A Nanobody Interface on an Actinomycete Glyoxalase, Position by Position

The target is a glyoxalase from Actinomycetes, and the sequence shown may be one domain of it. The binder is a nanobody, a single antibody domain that reaches its target mainly through three loops, CDR1, CDR2 and CDR3. Every structure and every change in binding described here was computed, not measured in a laboratory.

Target sequence: MTTLYVLDIPEFDDLVRVARDTGYGIRSAGDYVEVTADGPLVLARDAVGARPAIWFAALTGGYSGRLVHLDEDELCLDEG

Starting nanobody sequence: QVQLVESGGGSVQAGGSLRLSCAASGNTEYIVLLGWFRQAPGKEREGVAALNRGNGITYYADSVKGRFTVSLDNAKNTVYLQMNSLKPEDTALYYCAAVTLVPATGGRRGELVEYWGQGTQVTVSA

Residues are numbered sequentially along each chain, not by an antibody scheme. In the starting model, CDR3 lies over the target's acidic loop (Asp8 to Asp13) and the start of a helix (Pro52 to Leu59). There, binder Arg109 forms salt bridges with target Asp8 and Asp13, while binder Leu112 sits among greasy side chains. CDR1 and CDR2 cover the far end of that helix, Thr60 just beyond it, and a neighboring strand that includes Leu67, Leu70 and Asp71. Each design below altered one or two binder residues in the running best, which was replaced only when a design improved on it.

1. The first design made the change L112I in CDR3. Leu112 packed on target Ile9, Glu11, Phe12 and Ile54, and its backbone hydrogen-bonded to Glu11. The design was a poorer predicted binder, so the start remained the running best. Ile112 kept all of those contacts, but nearby Val99 lost its packing on Ile54, and Glu114 lost its side-chain hydrogen bonds to the backbones of Ala53 and Ile54. Isoleucine branches closer to the backbone than leucine does, which may have shifted the loop slightly.

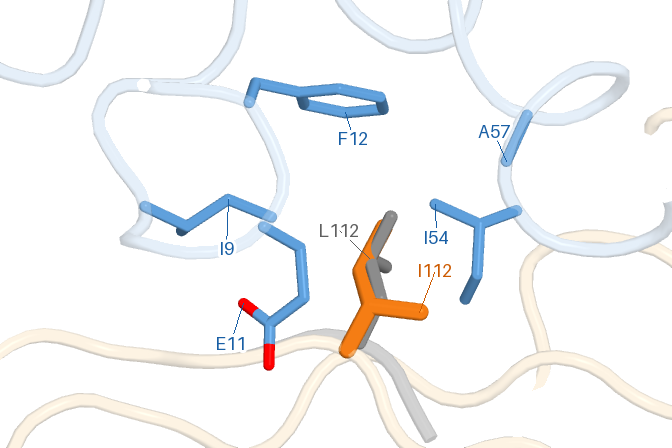
L112I, with the old side chain in gray, the new one in orange and target residues Ile9, Glu11, Phe12, Ile54 and Ala57 in blue. These views use one predicted model apiece and draw its polar contacts as dashes; a bond that most other predictions lack is treated as absent in the text.

2. The same leucine was next replaced by proline, L112P, putting the same packing and backbone hydrogen bond at stake. This design was far inferior by the score and was not kept. The model gave no trustworthy placement, so new contacts cannot be read. A likely reason is proline's rigid ring and lack of a backbone N-H, which suit few positions in a shaped loop.

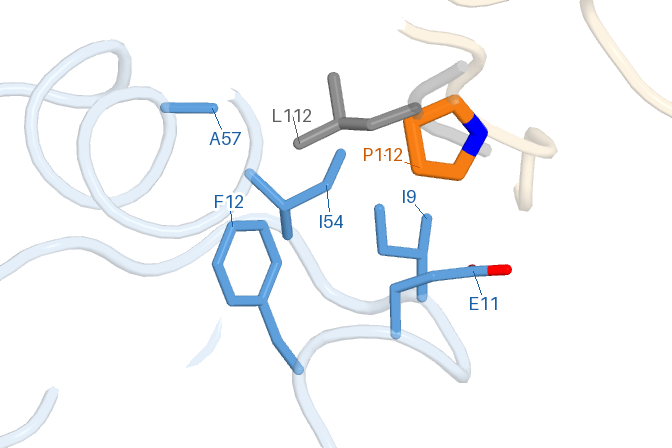
L112P beside target residues Ile9, Glu11, Phe12, Ile54 and Ala57.

3. Two changes came together: Y59A in CDR2 and R109L in CDR3. Tyr59 packed on target Phe56, Leu70 and Asp71. Arg109 held its salt bridges with Asp8 and Asp13, hydrogen-bonded through its side chain to the backbone of Ile9, and packed on Ile9 and Pro10. Predicted binding was about level, and the running best stood. Ala59 touched only Leu70, while Leu109 packed on Leu7, Ile9 and Asp31. Greasy contact may have made up for the lost charge pairing, or the smaller residue 59 may have helped; the pair cannot separate these.

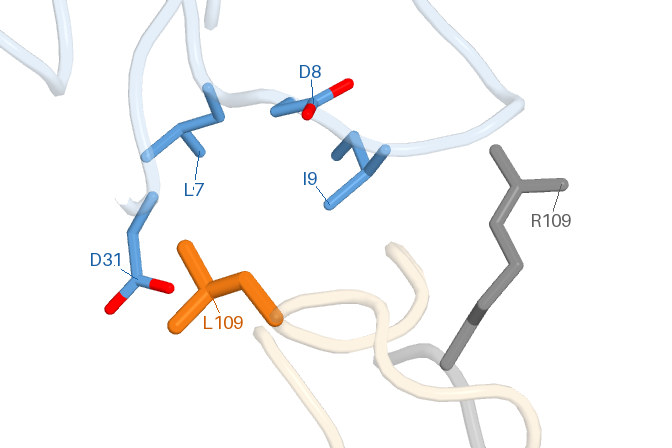
R109L, with the old binder laid onto the new pose, near target residues Leu7, Asp8, Ile9 and Asp31.

4. The change N52K replaced a polar CDR2 residue with a longer, positively charged one. Asn52 hydrogen-bonded to target Thr60. The design was predicted to bind far more weakly and was set aside. Its pose was too uncertain to show what Lys52 touched. Lysine's extra length and charge may be hard to fit where a compact polar side chain had sat.

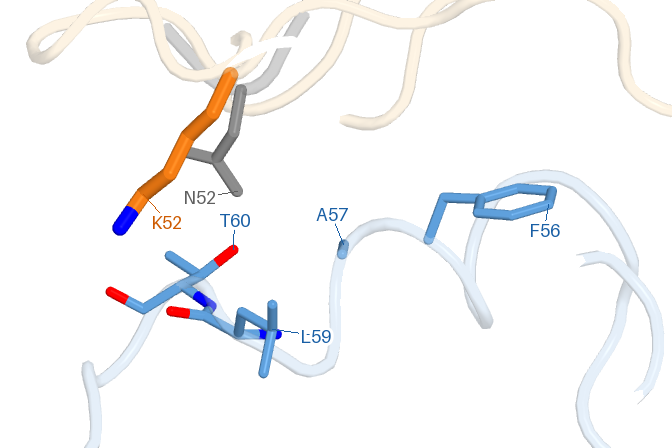
N52K, laid onto the earlier design's pose, near target residues Phe56, Ala57, Leu59 and Thr60.

5. Position 112 changed again, this time to a large aromatic residue, L112W. Leu112 still had its packing on Ile9, Glu11, Phe12 and Ile54 and its backbone hydrogen bond to Glu11. The modelled interaction became much weaker, leaving the running best in place. Here too the model settled on no reliable pose. Tryptophan's bulk may simply exceed the room available.

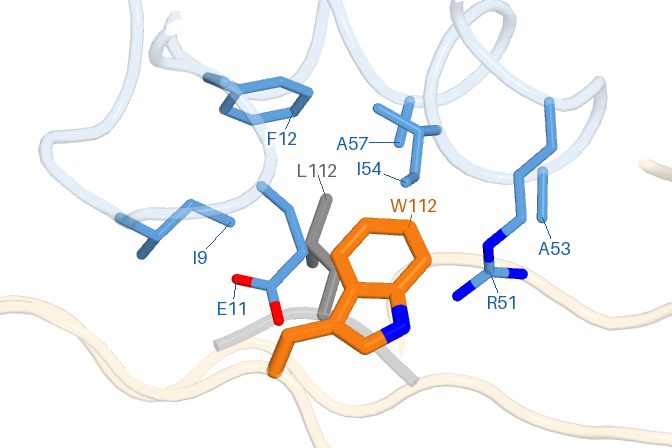
L112W near target residues Ile9, Glu11, Phe12, Arg51, Ala53, Ile54 and Ala57.

6. The change G54I gave a side chain to a CDR2 glycine that had no steady contact with the target. The design was a far better predicted binder and became the running best. Ile54 packed on target Thr60, and a plausible reason is the new greasy contact at a spot that had been empty.

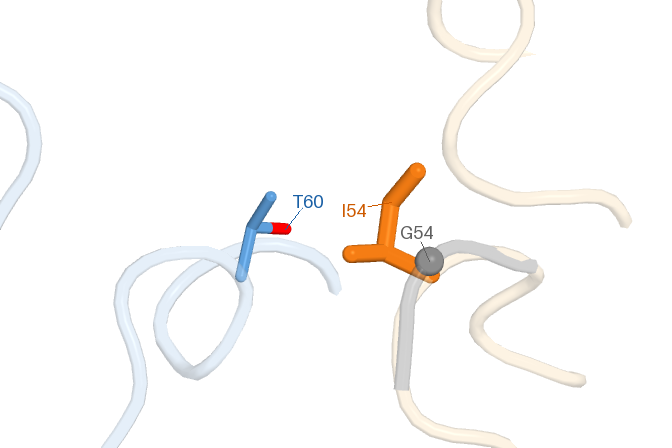
G54I beside target residue Thr60.

7. Two CDR2 changes were combined, I57L and Y59R. Ile57 packed on target Leu59, Tyr63 and Leu67; Tyr59 packed on Phe56, Leu70 and Asp71. The result was far inferior by the score, and neither change was carried forward. Leu57 kept only Leu59, and Arg59 packed on Leu67 without pairing with Asp71. The thinner greasy packing may explain the drop, though the two changes cannot be judged apart.

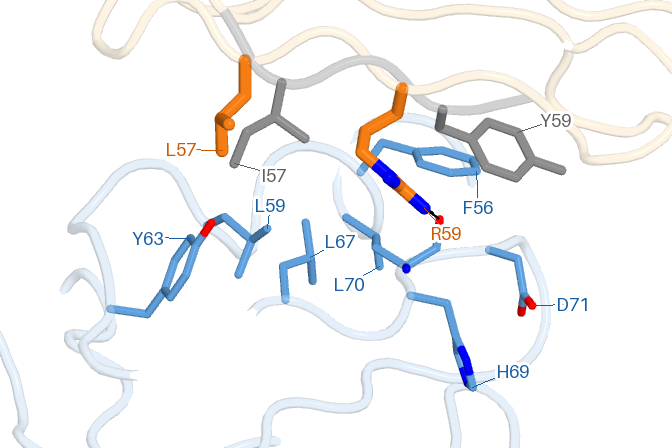
Y59R and I57L near target residues Phe56, Leu59, Tyr63, Leu67, His69, Leu70 and Asp71.

8. This design joined Y59T in CDR2 with E111H in CDR3. Tyr59 had the packing just described, and Glu111 sat close to target Glu11, a residue of the same charge. The pair was predicted to bind more tightly and became the running best. Thr59 packed only on Leu70, His111 made marginal contact with Ile9 and Glu11, and Leu33 now packed on Ala57. Removing a negative charge from beside Glu11 probably helped, but the share owed to Thr59 is unknown.

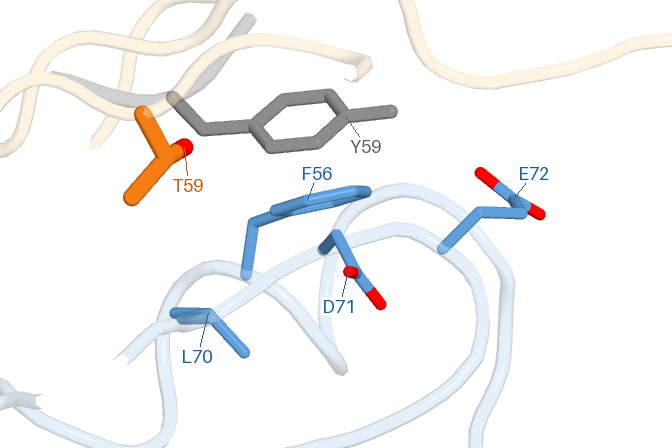
Y59T near target residues Phe56, Leu70, Asp71 and Glu72.

9. The changes V32A in CDR1 and N52L in CDR2 both fell near target Thr60. Val32 packed on that threonine, and Asn52 hydrogen-bonded to it. The design was a far poorer predicted binder, and the running best was unchanged. Ala32 only grazed Thr60. Leu52 packed on Leu59 and Thr60 but could not replace the hydrogen bond, and Ile54 lost its contact with Thr60. The missing polar contact is a likely cause, with the trimmed Val32 perhaps contributing.

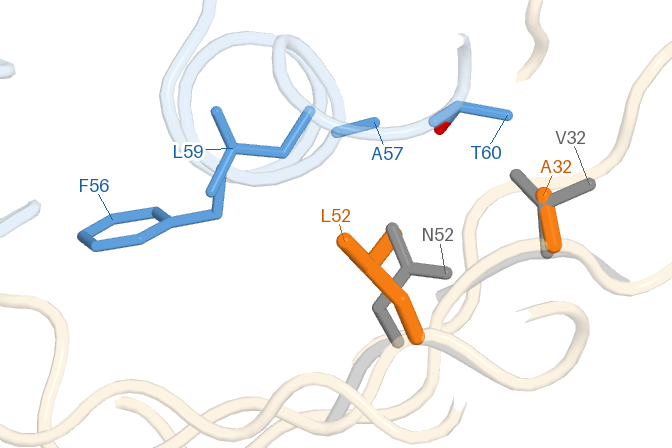
N52L and V32A near target residues Phe56, Ala57, Leu59 and Thr60.

10. Two CDR3 changes followed, G110I and E114A. Gly110 lightly touched target Ile9, Pro10 and Glu11. Glu114 formed a salt bridge with Arg51, packed on Arg51, Ala53 and Ile54, and hydrogen-bonded through its side chain to the backbones of Ala53 and Ile54. The modelled interaction weakened greatly, so the pair was dropped. No dependable pose emerged. Alanine cannot supply the charge or hydrogen bonds of Glu114, but added bulk at 110 may share the blame.

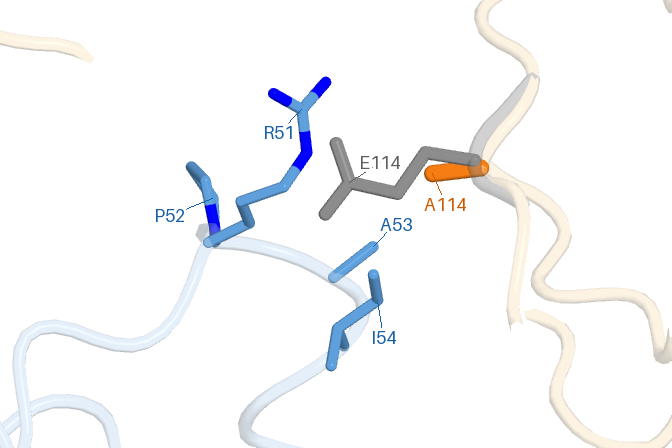
E114A, laid onto the earlier design's pose, near target residues Arg51, Pro52, Ala53 and Ile54.

11. The change T59W tested a very large side chain where Thr59 packed on target Leu70. It proved a poorer predicted binder and was not adopted. Trp59 actually gained contacts, packing on Phe56, Asp71 and Glu72 and hydrogen-bonding through its side chain to the backbone of Leu70. Elsewhere, Leu33 lost Ala57, Phe37 lost Phe56 and Val99 lost Ile54. Its bulk may have pushed the binder off its better fit.

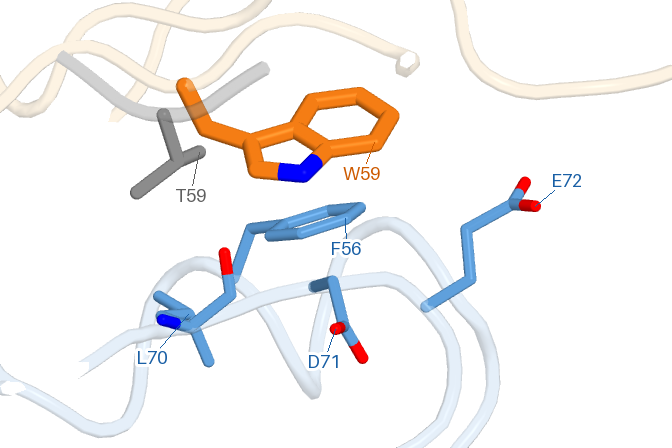
T59W near target residues Phe56, Leu70, Asp71 and Glu72.

12. The change A97F enlarged a CDR3 residue that lightly touched target Ala53. By the score, this design and the running best were nearly equal, and the latter stayed. Phe97 packed on Ala53, and Leu101 gained Ile9, but Glu114 lost its hydrogen bonds to the backbones of Ala53 and Ile54. The greasy gains and polar losses may roughly have cancelled.

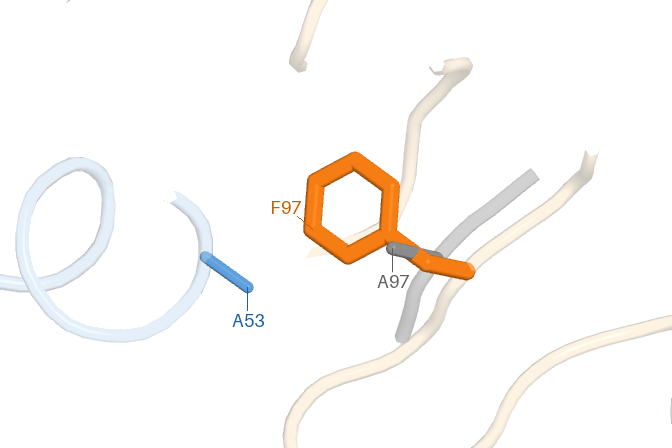
A97F beside target residue Ala53.

13. Two more CDR3 changes were paired, T100V and G110P. Thr100 had no steady target contact, and Gly110 brushed Ile9, Pro10 and Glu11. Predicted binding hardly moved, so neither change was kept. Val100 still touched nothing steadily. Pro110 packed on Ile9, while neighboring Arg109 lost its hydrogen bond to the backbone of Ile9, a plausible trade of one contact for another.

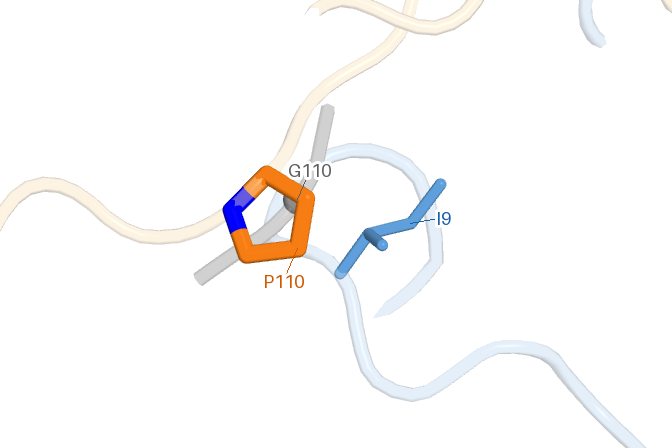
G110P beside target residue Ile9.

14. N55I in CDR2 was combined with A97Y in CDR3. Asn55 hydrogen-bonded through its side chain to the backbone of target Leu59, and Ala97 lightly touched Ala53. The outcome was again about even, and the running best held. Ile55 packed on Leu59 and Thr60, and Tyr97 packed on Ala53, while Leu33 lost Ala57 and Phe37 lost Phe56. New greasy contact may have offset the lost hydrogen bond.

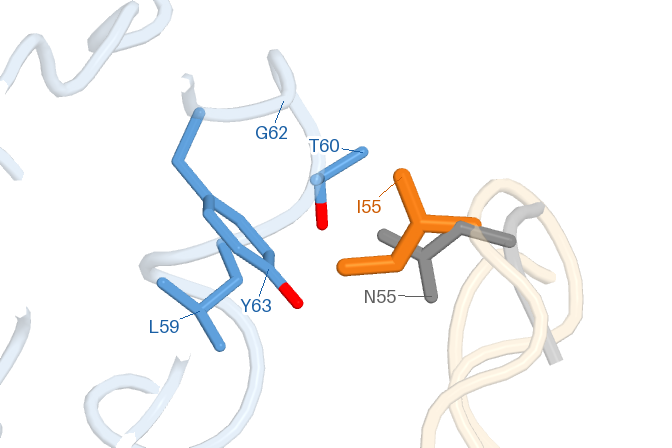
N55I near target residues Leu59, Thr60, Gly62 and Tyr63.

15. The changes V32Q in CDR1 and L112Y in CDR3 were made together. Val32 packed on target Thr60; Leu112 had its familiar packing and backbone hydrogen bond to Glu11. This design scored much the same as the running best and did not replace it. Tyr112 kept every old contact and added Leu7, Ala57 and a hydrogen bond to Thr60, whereas Gln32 only skimmed Thr60. The aromatic ring's gains may have been balanced by the weaker contact at 32.

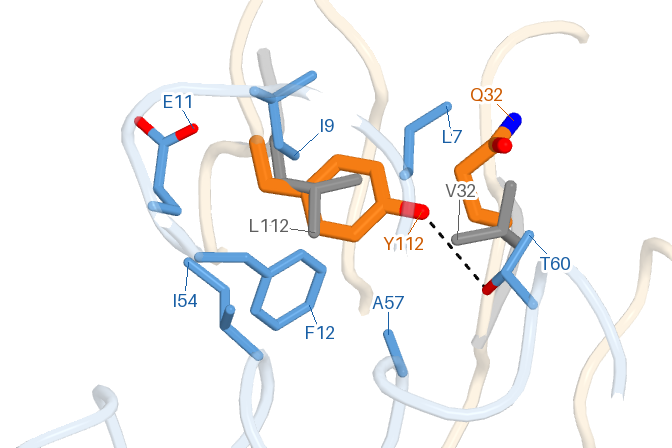
L112Y and V32Q near target residues Leu7, Ile9, Glu11, Phe12, Ile54, Ala57 and Thr60.

16. G110H and L112V changed two nearby CDR3 residues. Gly110 made its slight contacts with Ile9, Pro10 and Glu11, and Leu112 its fuller set. The design was inferior by the score and went no further. Val112 kept the backbone hydrogen bond but packed only on Glu11 and Ile54, His110 barely reached Ile9 and Pro10, and Arg109 lost its salt bridge with Asp8. Valine's smaller size probably left the greasy site underfilled, though His110 may also have mattered.

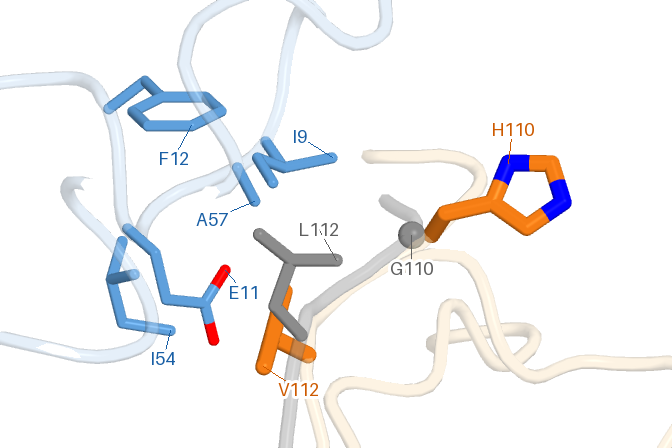
L112V and G110H near target residues Ile9, Glu11, Phe12, Ile54 and Ala57.

17. Tyrosine returned at 112, now with a CDR2 change: I54F and L112Y. Ile54 packed on target Thr60, and Leu112 was as before. The pair was predicted to bind more weakly, and the running best survived. Phe54 still packed on Thr60, and Tyr112 again reached Leu7, Ala57 and Thr60. The listed contacts do not explain the drop; a poorer fit of the larger Phe54 is only a possibility.

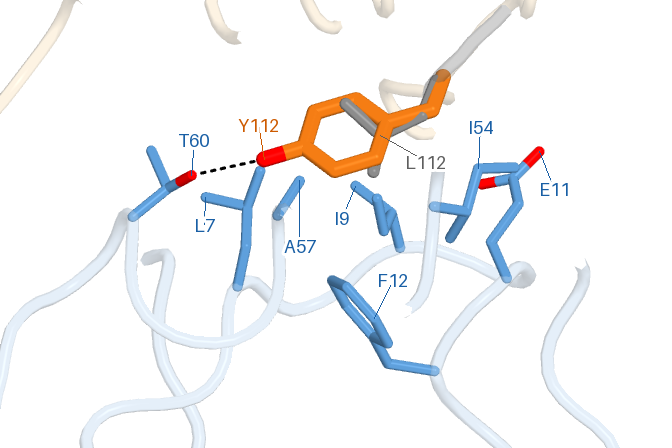
L112Y near target residues Leu7, Ile9, Glu11, Phe12, Ile54, Ala57 and Thr60.

18. The last design paired T59G in CDR2 with L112F in CDR3. Thr59 packed on target Leu70, and Leu112 on Ile9, Glu11, Phe12 and Ile54. It was a better predicted binder and became the running best. Phe112 kept the old contacts, including the backbone hydrogen bond to Glu11, and added Leu7 and Ala57. Gly59 only grazed Phe56 and Leu70, but nearby Tyr60 and Asp62 gained backbone hydrogen bonds to Leu70 and Glu72. The broader aromatic packing is a likely contributor, though the share due to Gly59 is unresolved.

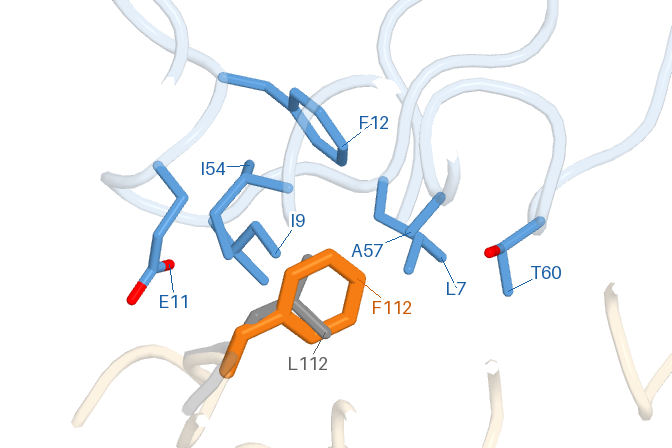
L112F near target residues Leu7, Ile9, Glu11, Phe12, Ile54, Ala57 and Thr60.

This eighteenth design is the overall best, predicted to bind far more tightly than the start. It carries G54I, Y59G, E111H and L112F.

Final nanobody sequence: QVQLVESGGGSVQAGGSLRLSCAASGNTEYIVLLGWFRQAPGKEREGVAALNRINGITGYADSVKGRFTVSLDNAKNTVYLQMNSLKPEDTALYYCAAVTLVPATGGRRGHFVEYWGQGTQVTVSA

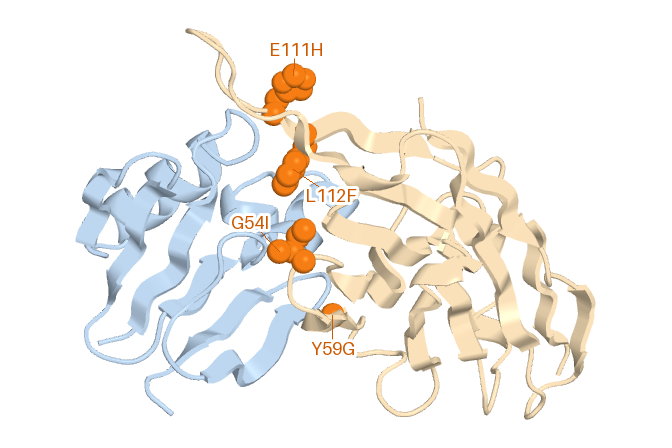
The whole final complex, with the target in pale blue, the binder in pale orange and the side chains that differ from the start as orange spheres.

What does this target want from a binder? The predictions favor a greasy, well-filled contact at 112, against Ile9, Phe12 and Ile54. Phenylalanine did best there, though only alongside T59G; leucine served well, tyrosine gave mixed results in pairs, and isoleucine, proline and tryptophan each did worse on their own. Near Thr60, they favor keeping Asn52, since neither lysine nor leucine replaced it well, and isoleucine at 54, the clearest single gain.

At 59, small residues are favored: threonine and glycine appeared in improved pairs, while tryptophan alone did worse and arginine failed in a pair. Next to acidic Glu11, the predictions favor avoiding another negative charge at 111, although that change was never tested alone. Glu114 looks worth keeping opposite Arg51, with the doubt that its loss was tried only with G110I. Arg109 pairs sensibly with Asp8 and Asp13, yet replacing it alongside Y59A cost little, so its importance remains open. Changes at 97 made little predicted difference. The broader lesson is that added contacts help only when the rest of the interface keeps its fit.